The target is a 4-oxalocrotonate tautomerase-like domain-containing protein from Streptomycetaceae.

Target sequence: MPHIHIRHYPRDFTAEQLRAIDEAVTAAVTKTFATGEDTVSISVEPVSPEDWEAQVLSEIAARPDLLVKRPGYLNES

Starting nanobody, numbered sequentially along the chain: QVQLQESGGGLVQPGGSLRLSCAASGSVSSVVMYGWYRQPPGKQREWVATIFRDGNTEYADSVKGRFAISRDNAKNTVYLQMNDLKPEDTAVYYCNAQQLTSSSWGQGTQVTVSS

A model of the two together, with the target as the first chain:
């Protein structure tokens, strides 16, 4: 019963864009979990930039062991 | 600690342009994103634009297409190019530098759009 919570910088999504997110994420999760599509839930939440540290960066800093993909802006390149 | 100094504010007519600068010094290598915020008279501070360390940018809807954020890494300076300025863009503009668990603010620069 996986749940995926997507937090993002403010922008509006059309119904078509939300459907595209659902299709791609559901397909990836069902394959890896070997589970049916009806077990997957997806939420899409815009986060204000003033809250980005508290909601996103703090979680990455607190549990780096859970981070599967590191965003480019956190790299020291 | 990161220190920030904004400049380039002023008085401009509607439809005009200004470029704001934010000079950063100190531990700038730890900054993961820079932002511009503004505080209109009698209102709360609001987000305007962000540039991430990897060069990606994001904009508030009210300024999208009119404002452009950029960075000169060699000078540790962040810019806000403001075009097609409107009276509602009148505010004190603040630069912010975000590190992983802390941030730094500049003192602000006044932008006034009036005929």

All structures and outcomes here are computed predictions, and none has been tested by experiment.

## Candidate 1

What happens when Asp54, in the binder's CDR2, is mutated to Tyr?

The calculation strongly disfavors it relative to the starting design. Asp54 rests against the target's Gly72 and Tyr73. With Tyr, the binder cannot be placed reliably, so there are no new contacts to compare. The ring may be too bulky for this site.

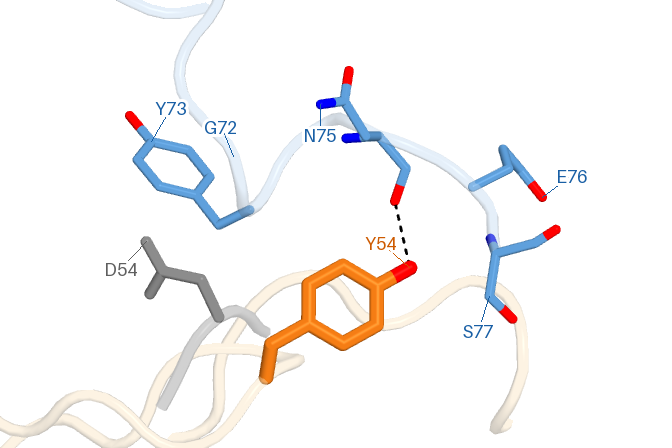
Asp54 to Tyr, with the old side chain in gray, the new one in orange, and target residues including Gly72 and Tyr73 in blue. Dashes in these pictures mark polar contacts in a single prediction; the text follows the consensus of the predictions, so the two can differ.

## Candidate 2

How does Gln98 to Met, in CDR3, fare?

It is predicted to be helpful and becomes the running best. Gln98 lies against the target's Glu53 and Leu57, whereas Met meets Glu50, Trp52 and Glu53. The binder's Tyr37 gains hydrogen bonds to the target backbone at Pro49 and Glu50, and its Leu100 reaches target Leu74, although its Arg53 stops packing against target Tyr73. A flexible, nonpolar side chain may let the surfaces settle together better.

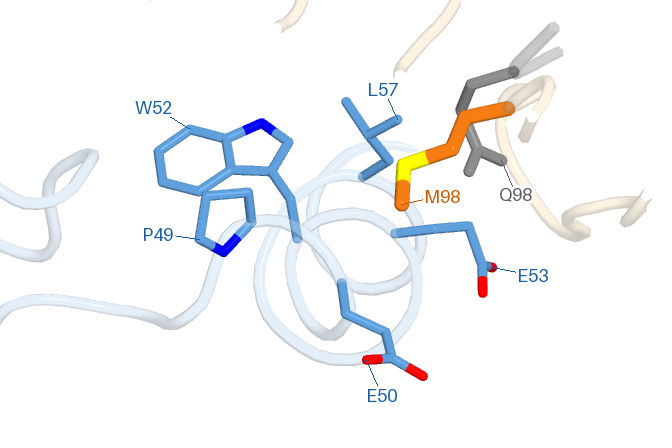
Gln98 to Met, with target Glu50, Trp52, Glu53 and Leu57.

## Candidate 3

What comes of pairing Gln99 to Thr with Ser103 to Thr in CDR3?

The pair is superior by the score, and both mutations join Met98 in the running best. Position 99 only grazes target Glu53 and Leu57, before and after. Position 103 goes from slight contact with Glu53 to a hydrogen bond, while binder Leu100 loses contact with target Ala61. The new bond is a plausible reason for the gain, but neither mutation is tested alone.

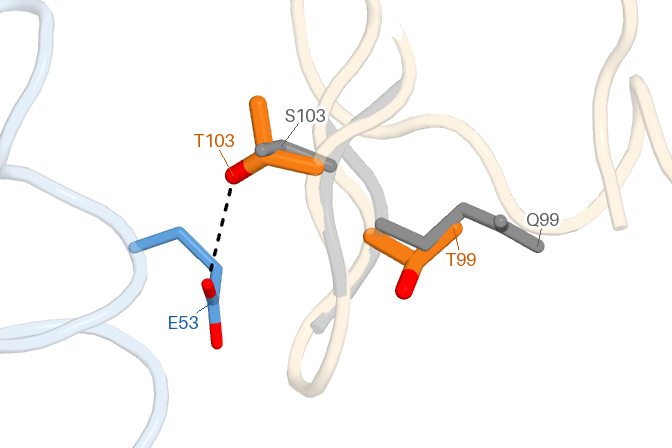
Gln99 to Thr and Ser103 to Thr, with target Glu53.

## Candidate 4

What is the effect of Thr50 to Ala in CDR2?

It is computed to be unfavorable. Thr50 both packs against the target's Tyr9 and forms a hydrogen bond with it. Ala keeps the packing but has no hydroxyl to make the bond, which probably accounts for the setback.

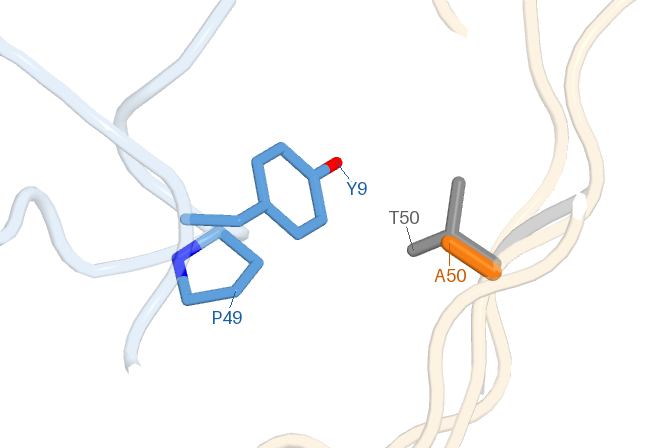
Thr50 to Ala, with target Tyr9 and Pro49.

## Candidate 5

How does Glu58 to Asp, in CDR2, compare with the running best?

It is predicted to be harmless, but brings no gain and is not kept. Either acid lies against target Tyr9 and forms a salt bridge with target Arg11, so the shorter side chain apparently reaches far enough. The binder's Met33 loses its contact with target Leu57 at no evident cost.

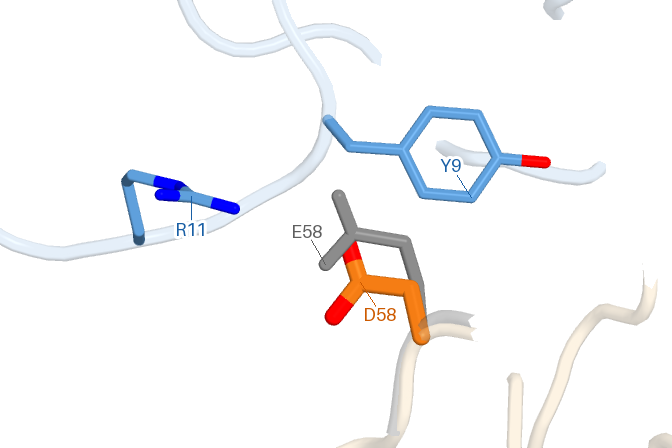
Glu58 to Asp, with target Tyr9 and Arg11.

## Candidate 6

What follows from Thr103 to Leu in CDR3?

This candidate is inferior by the score. Thr103 forms a hydrogen bond with target Glu53, while Leu merely brushes Glu50 and Glu53. An added contact between binder Met98 and target Leu57 does not compensate. A small hydroxyl-bearing residue seems to suit this acidic patch better than a hydrocarbon.

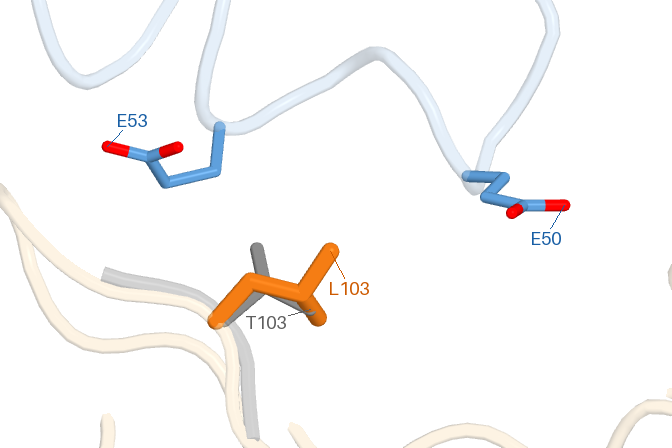
Thr103 to Leu, with target Glu50 and Glu53.

## Candidate 7

How do Asp54 to Thr in CDR2 and Ser102 to Tyr in CDR3 fare together?

The calculation disfavors them. Thr54 still touches target Gly72 and Tyr73, but lacks the hydrogen bond that Asp54 makes to the Tyr73 backbone in the running best. Neighboring binder Arg53 loses its bonds to the target backbone at Tyr73 and Leu74. Meanwhile, the bond from the backbone of Ser102 to target Glu53 gives way to a glancing contact. Either mutation, or both, could be responsible.

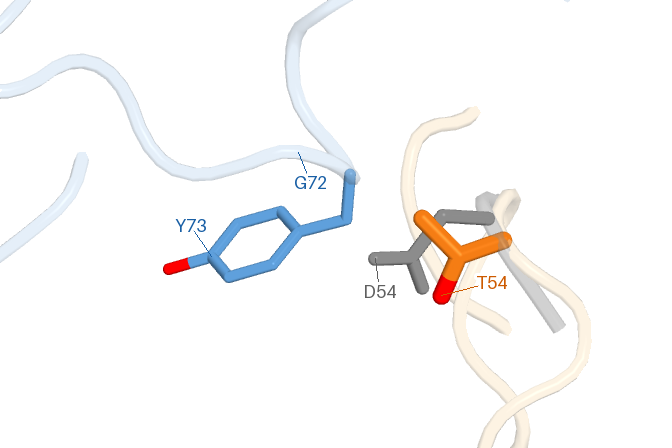
Asp54 to Thr, with target Gly72 and Tyr73.

## Candidate 8

What does Met33 to Phe do in CDR1?

It is predicted to be very harmful. Phe meets the same target residues as Met: Trp52, Leu57 and Tyr73. However, Tyr73 loses its packing with binder Val32 and its backbone hydrogen bond with binder Asp54. The rigid ring may displace its neighbors in a hydrophobic patch to which flexible Met can adapt.

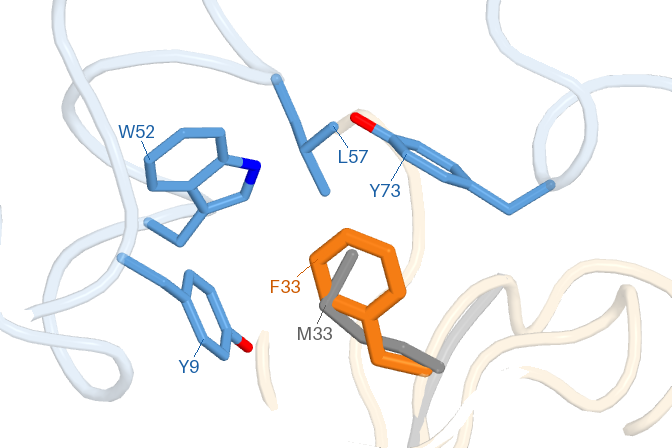
Met33 to Phe, with target Tyr9, Trp52, Leu57 and Tyr73.

## Candidate 9

Where does Met98 to Leu, in CDR3, leave the design?

The result is inferior by the score. In the running best, Met98 lies against target Glu50 and Glu53. Leu keeps Glu53 but trades Glu50 for Trp52 and Leu57, and binder Met33 loses Leu57. Although the new partners are hydrophobic, a branched side chain may fit this space less well than unbranched Met.

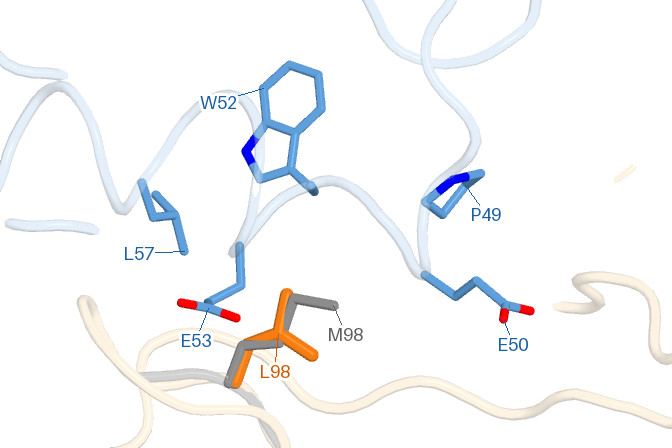
Met98 to Leu, with target Glu50, Trp52, Glu53 and Leu57.

## Candidate 10

How does the design respond to Thr50 to Ile in CDR2?

The mutation is disfavored by the calculation. Ile keeps contact with target Tyr9 and adds target Pro49, but cannot form the hydrogen bond to Tyr9. The binder's framework Trp47 also loses contact with that tyrosine. Since both Ala and Ile fall short, the hydroxyl of Thr50 is probably what matters.

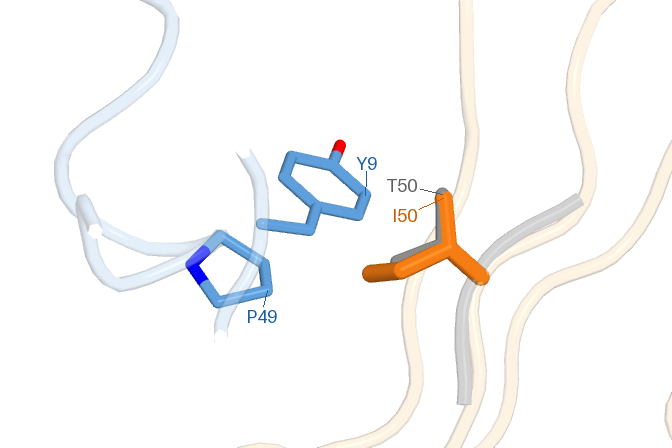
Thr50 to Ile, with target Tyr9 and Pro49.

## Candidate 11

What happens with Met98 to Arg, in CDR3 beside the target's Glu50 and Glu53?

It is computed to be highly unfavorable. Arg stays against Glu50 and forms a hydrogen bond to the backbone of target Pro49, but gives up packing with Glu53 and makes no salt bridge. In the binder's framework, Tyr37 loses its bonds to the backbone of Pro49 and Glu50, and Trp105 loses contact with Glu50. Despite its complementary charge, Arg appears to disrupt what the framework already provides.

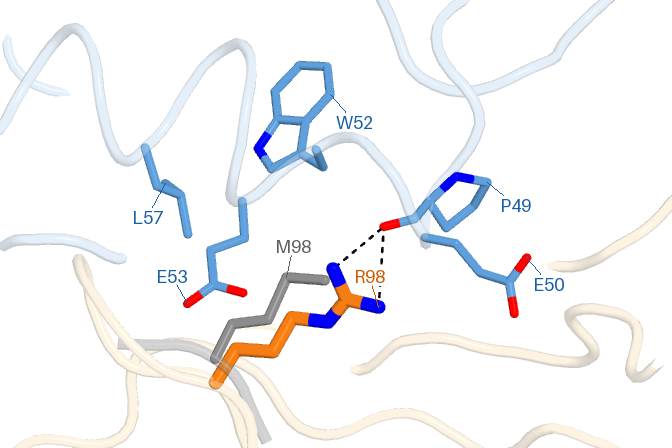
Met98 to Arg, with target Pro49, Glu50 and Glu53.

## Candidate 12

How does Asp54 to Tyr fare now that the binder carries Met98, Thr99 and Thr103?

Against this running best, it is predicted to be harmful. This time the complex can be modelled, with Tyr54 against target Gly72 and Tyr73. Both position 54 and binder Arg53 lose their hydrogen bonds to the Tyr73 backbone, suggesting that packing alone cannot replace Asp's polar role.

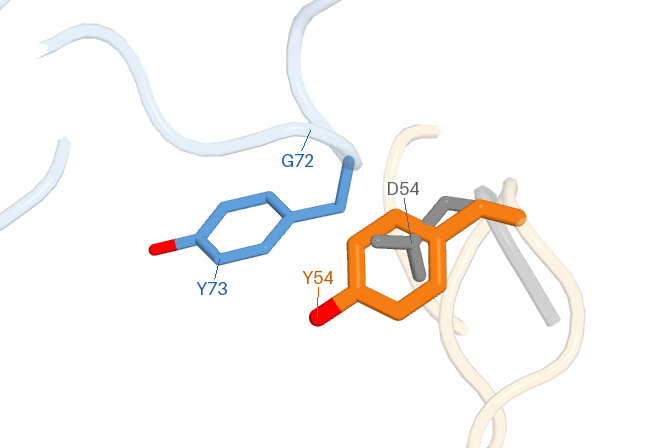
Asp54 to Tyr, with target Gly72 and Tyr73.

## Candidate 13

What results from combining Leu100 to Ala with Ser102 to Pro in CDR3?

The pair is far inferior by the score. Leu100 normally sits against target Leu57 and Leu74, and the backbone of Ser102 bonds to target Glu53. The mutated complex is too uncertain for its contacts to be read. Ala removes hydrophobic surface, while Pro restricts the backbone and lacks an amide hydrogen, so either could contribute.

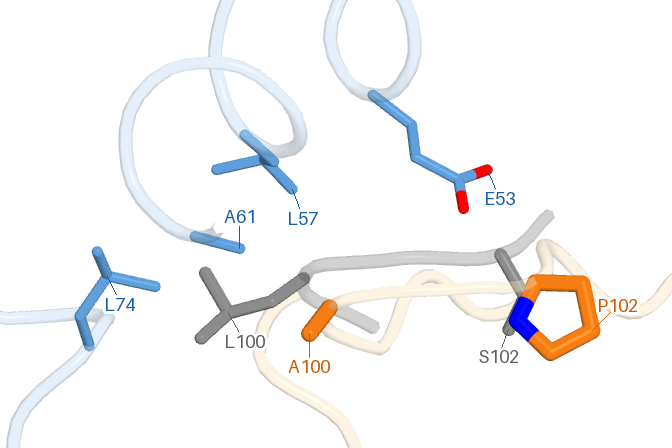
Leu100 to Ala and Ser102 to Pro, with target Glu53, Leu57, Ala61 and Leu74.

## Candidate 14

What does the calculation make of Asp54 to Phe in CDR2?

It strongly disfavors the mutation. Phe keeps contact with target Gly72 but leaves Tyr73 for Asn75 and Ser77, at the end of the target chain. The hydrogen bonds from binder Asp54 and Arg53 to the Tyr73 backbone disappear. As with Tyr, an aromatic ring seems ill suited to these polar backbone groups.

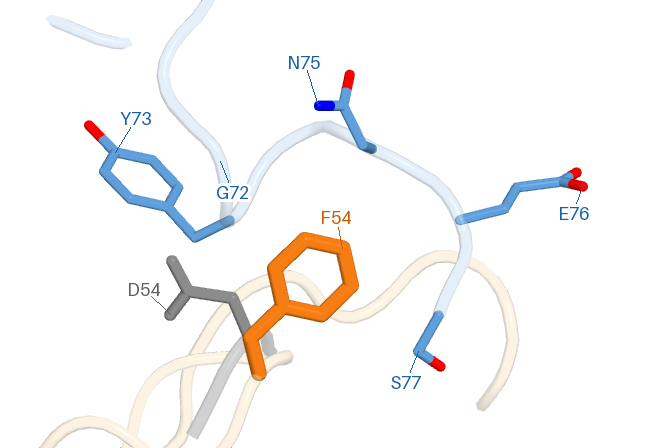
Asp54 to Phe, with target Gly72, Tyr73, Asn75 and Ser77.

## Candidate 15

What is the outcome of Asp54 to Ser in CDR2?

Ser is computed to be unfavorable. It only skims target Tyr73, giving up Asp's packing against Gly72 and Tyr73 and its backbone hydrogen bond. Bulk therefore cannot be the whole explanation at this position. Every replacement with readable contacts lacks that bond, which suggests that Asp's reach and polarity both count.

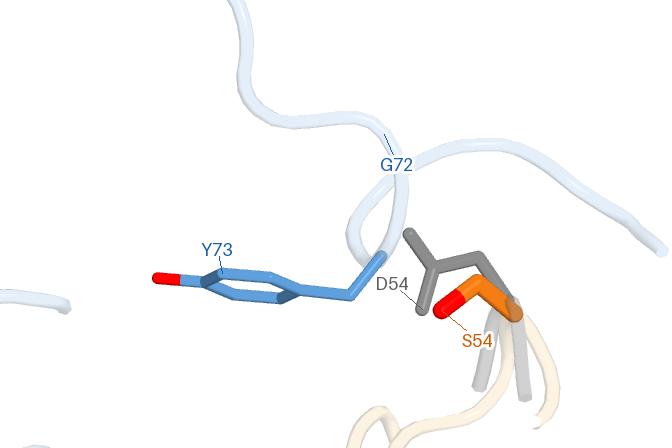
Asp54 to Ser, with target Gly72 and Tyr73.

## Candidate 16

How does Leu100 to Ile, in CDR3, turn out?

It is about level by the score, so Leu stays. Ile retains target Leu57 and exchanges target Leu74 for Ala61, while binder Met33 loses Leu57. One hydrophobic contact apparently substitutes for another.

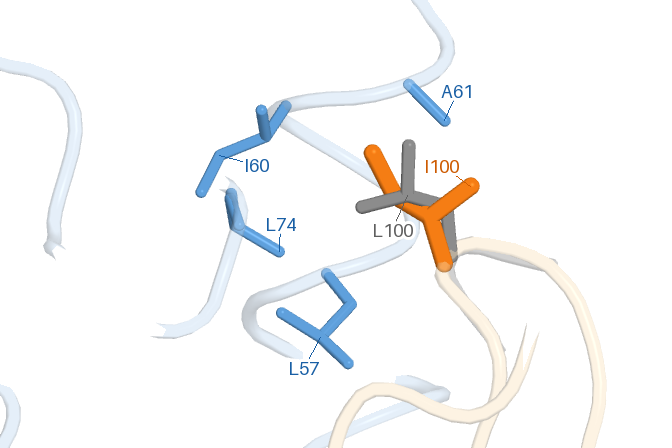
Leu100 to Ile, with target Leu57, Ile60, Ala61 and Leu74.

## What the target wants

The overall best is candidate 3, carrying Gln98 to Met, Gln99 to Thr and Ser103 to Thr. It is far superior to the starting design by the score, and its interface is predicted with moderate confidence.

Final sequence: QVQLQESGGGLVQPGGSLRLSCAASGSVSSVVMYGWYRQPPGKQREWVATIFRDGNTEYADSVKGRFAISRDNAKNTVYLQMNDLKPEDTAVYYCNAMTLTSTSWGQGTQVTVSS

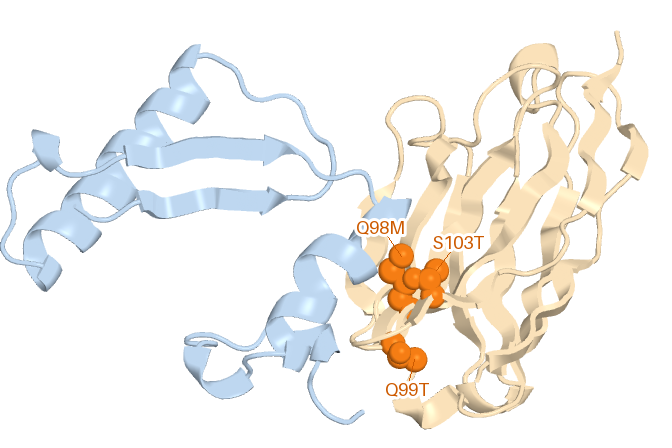
The final complex, with the target in pale blue, the binder in pale orange, and side chains that differ from the start as orange spheres.

Along the target's Glu50 and Glu53, the predictions favor flexible, uncharged Met at binder position 98 over Gln, Leu and especially Arg, with hydrogen bonds from Thr103 and the backbone of Ser102. Framework Tyr37, Arg45 and Trp105 also engage Glu50. Against the hydrophobic surface around target Leu57, they favor pliable Met at 33 and an aliphatic Leu or Ile at 100.

Near target Tyr73, the predictions favor Asp at 54, with binder Arg53 keeping its bonds to the target backbone. At target Tyr9 and Arg11, they favor the hydroxyl of Thr50 and accept either acid at 58.

The changes to avoid, on these predictions, are aromatic rings at 33 or 54, nonpolar replacements at 50 or 103, and Ala100 combined with Pro102. More broadly, they favor side chains that fit while leaving their neighbors' hydrogen bonds intact.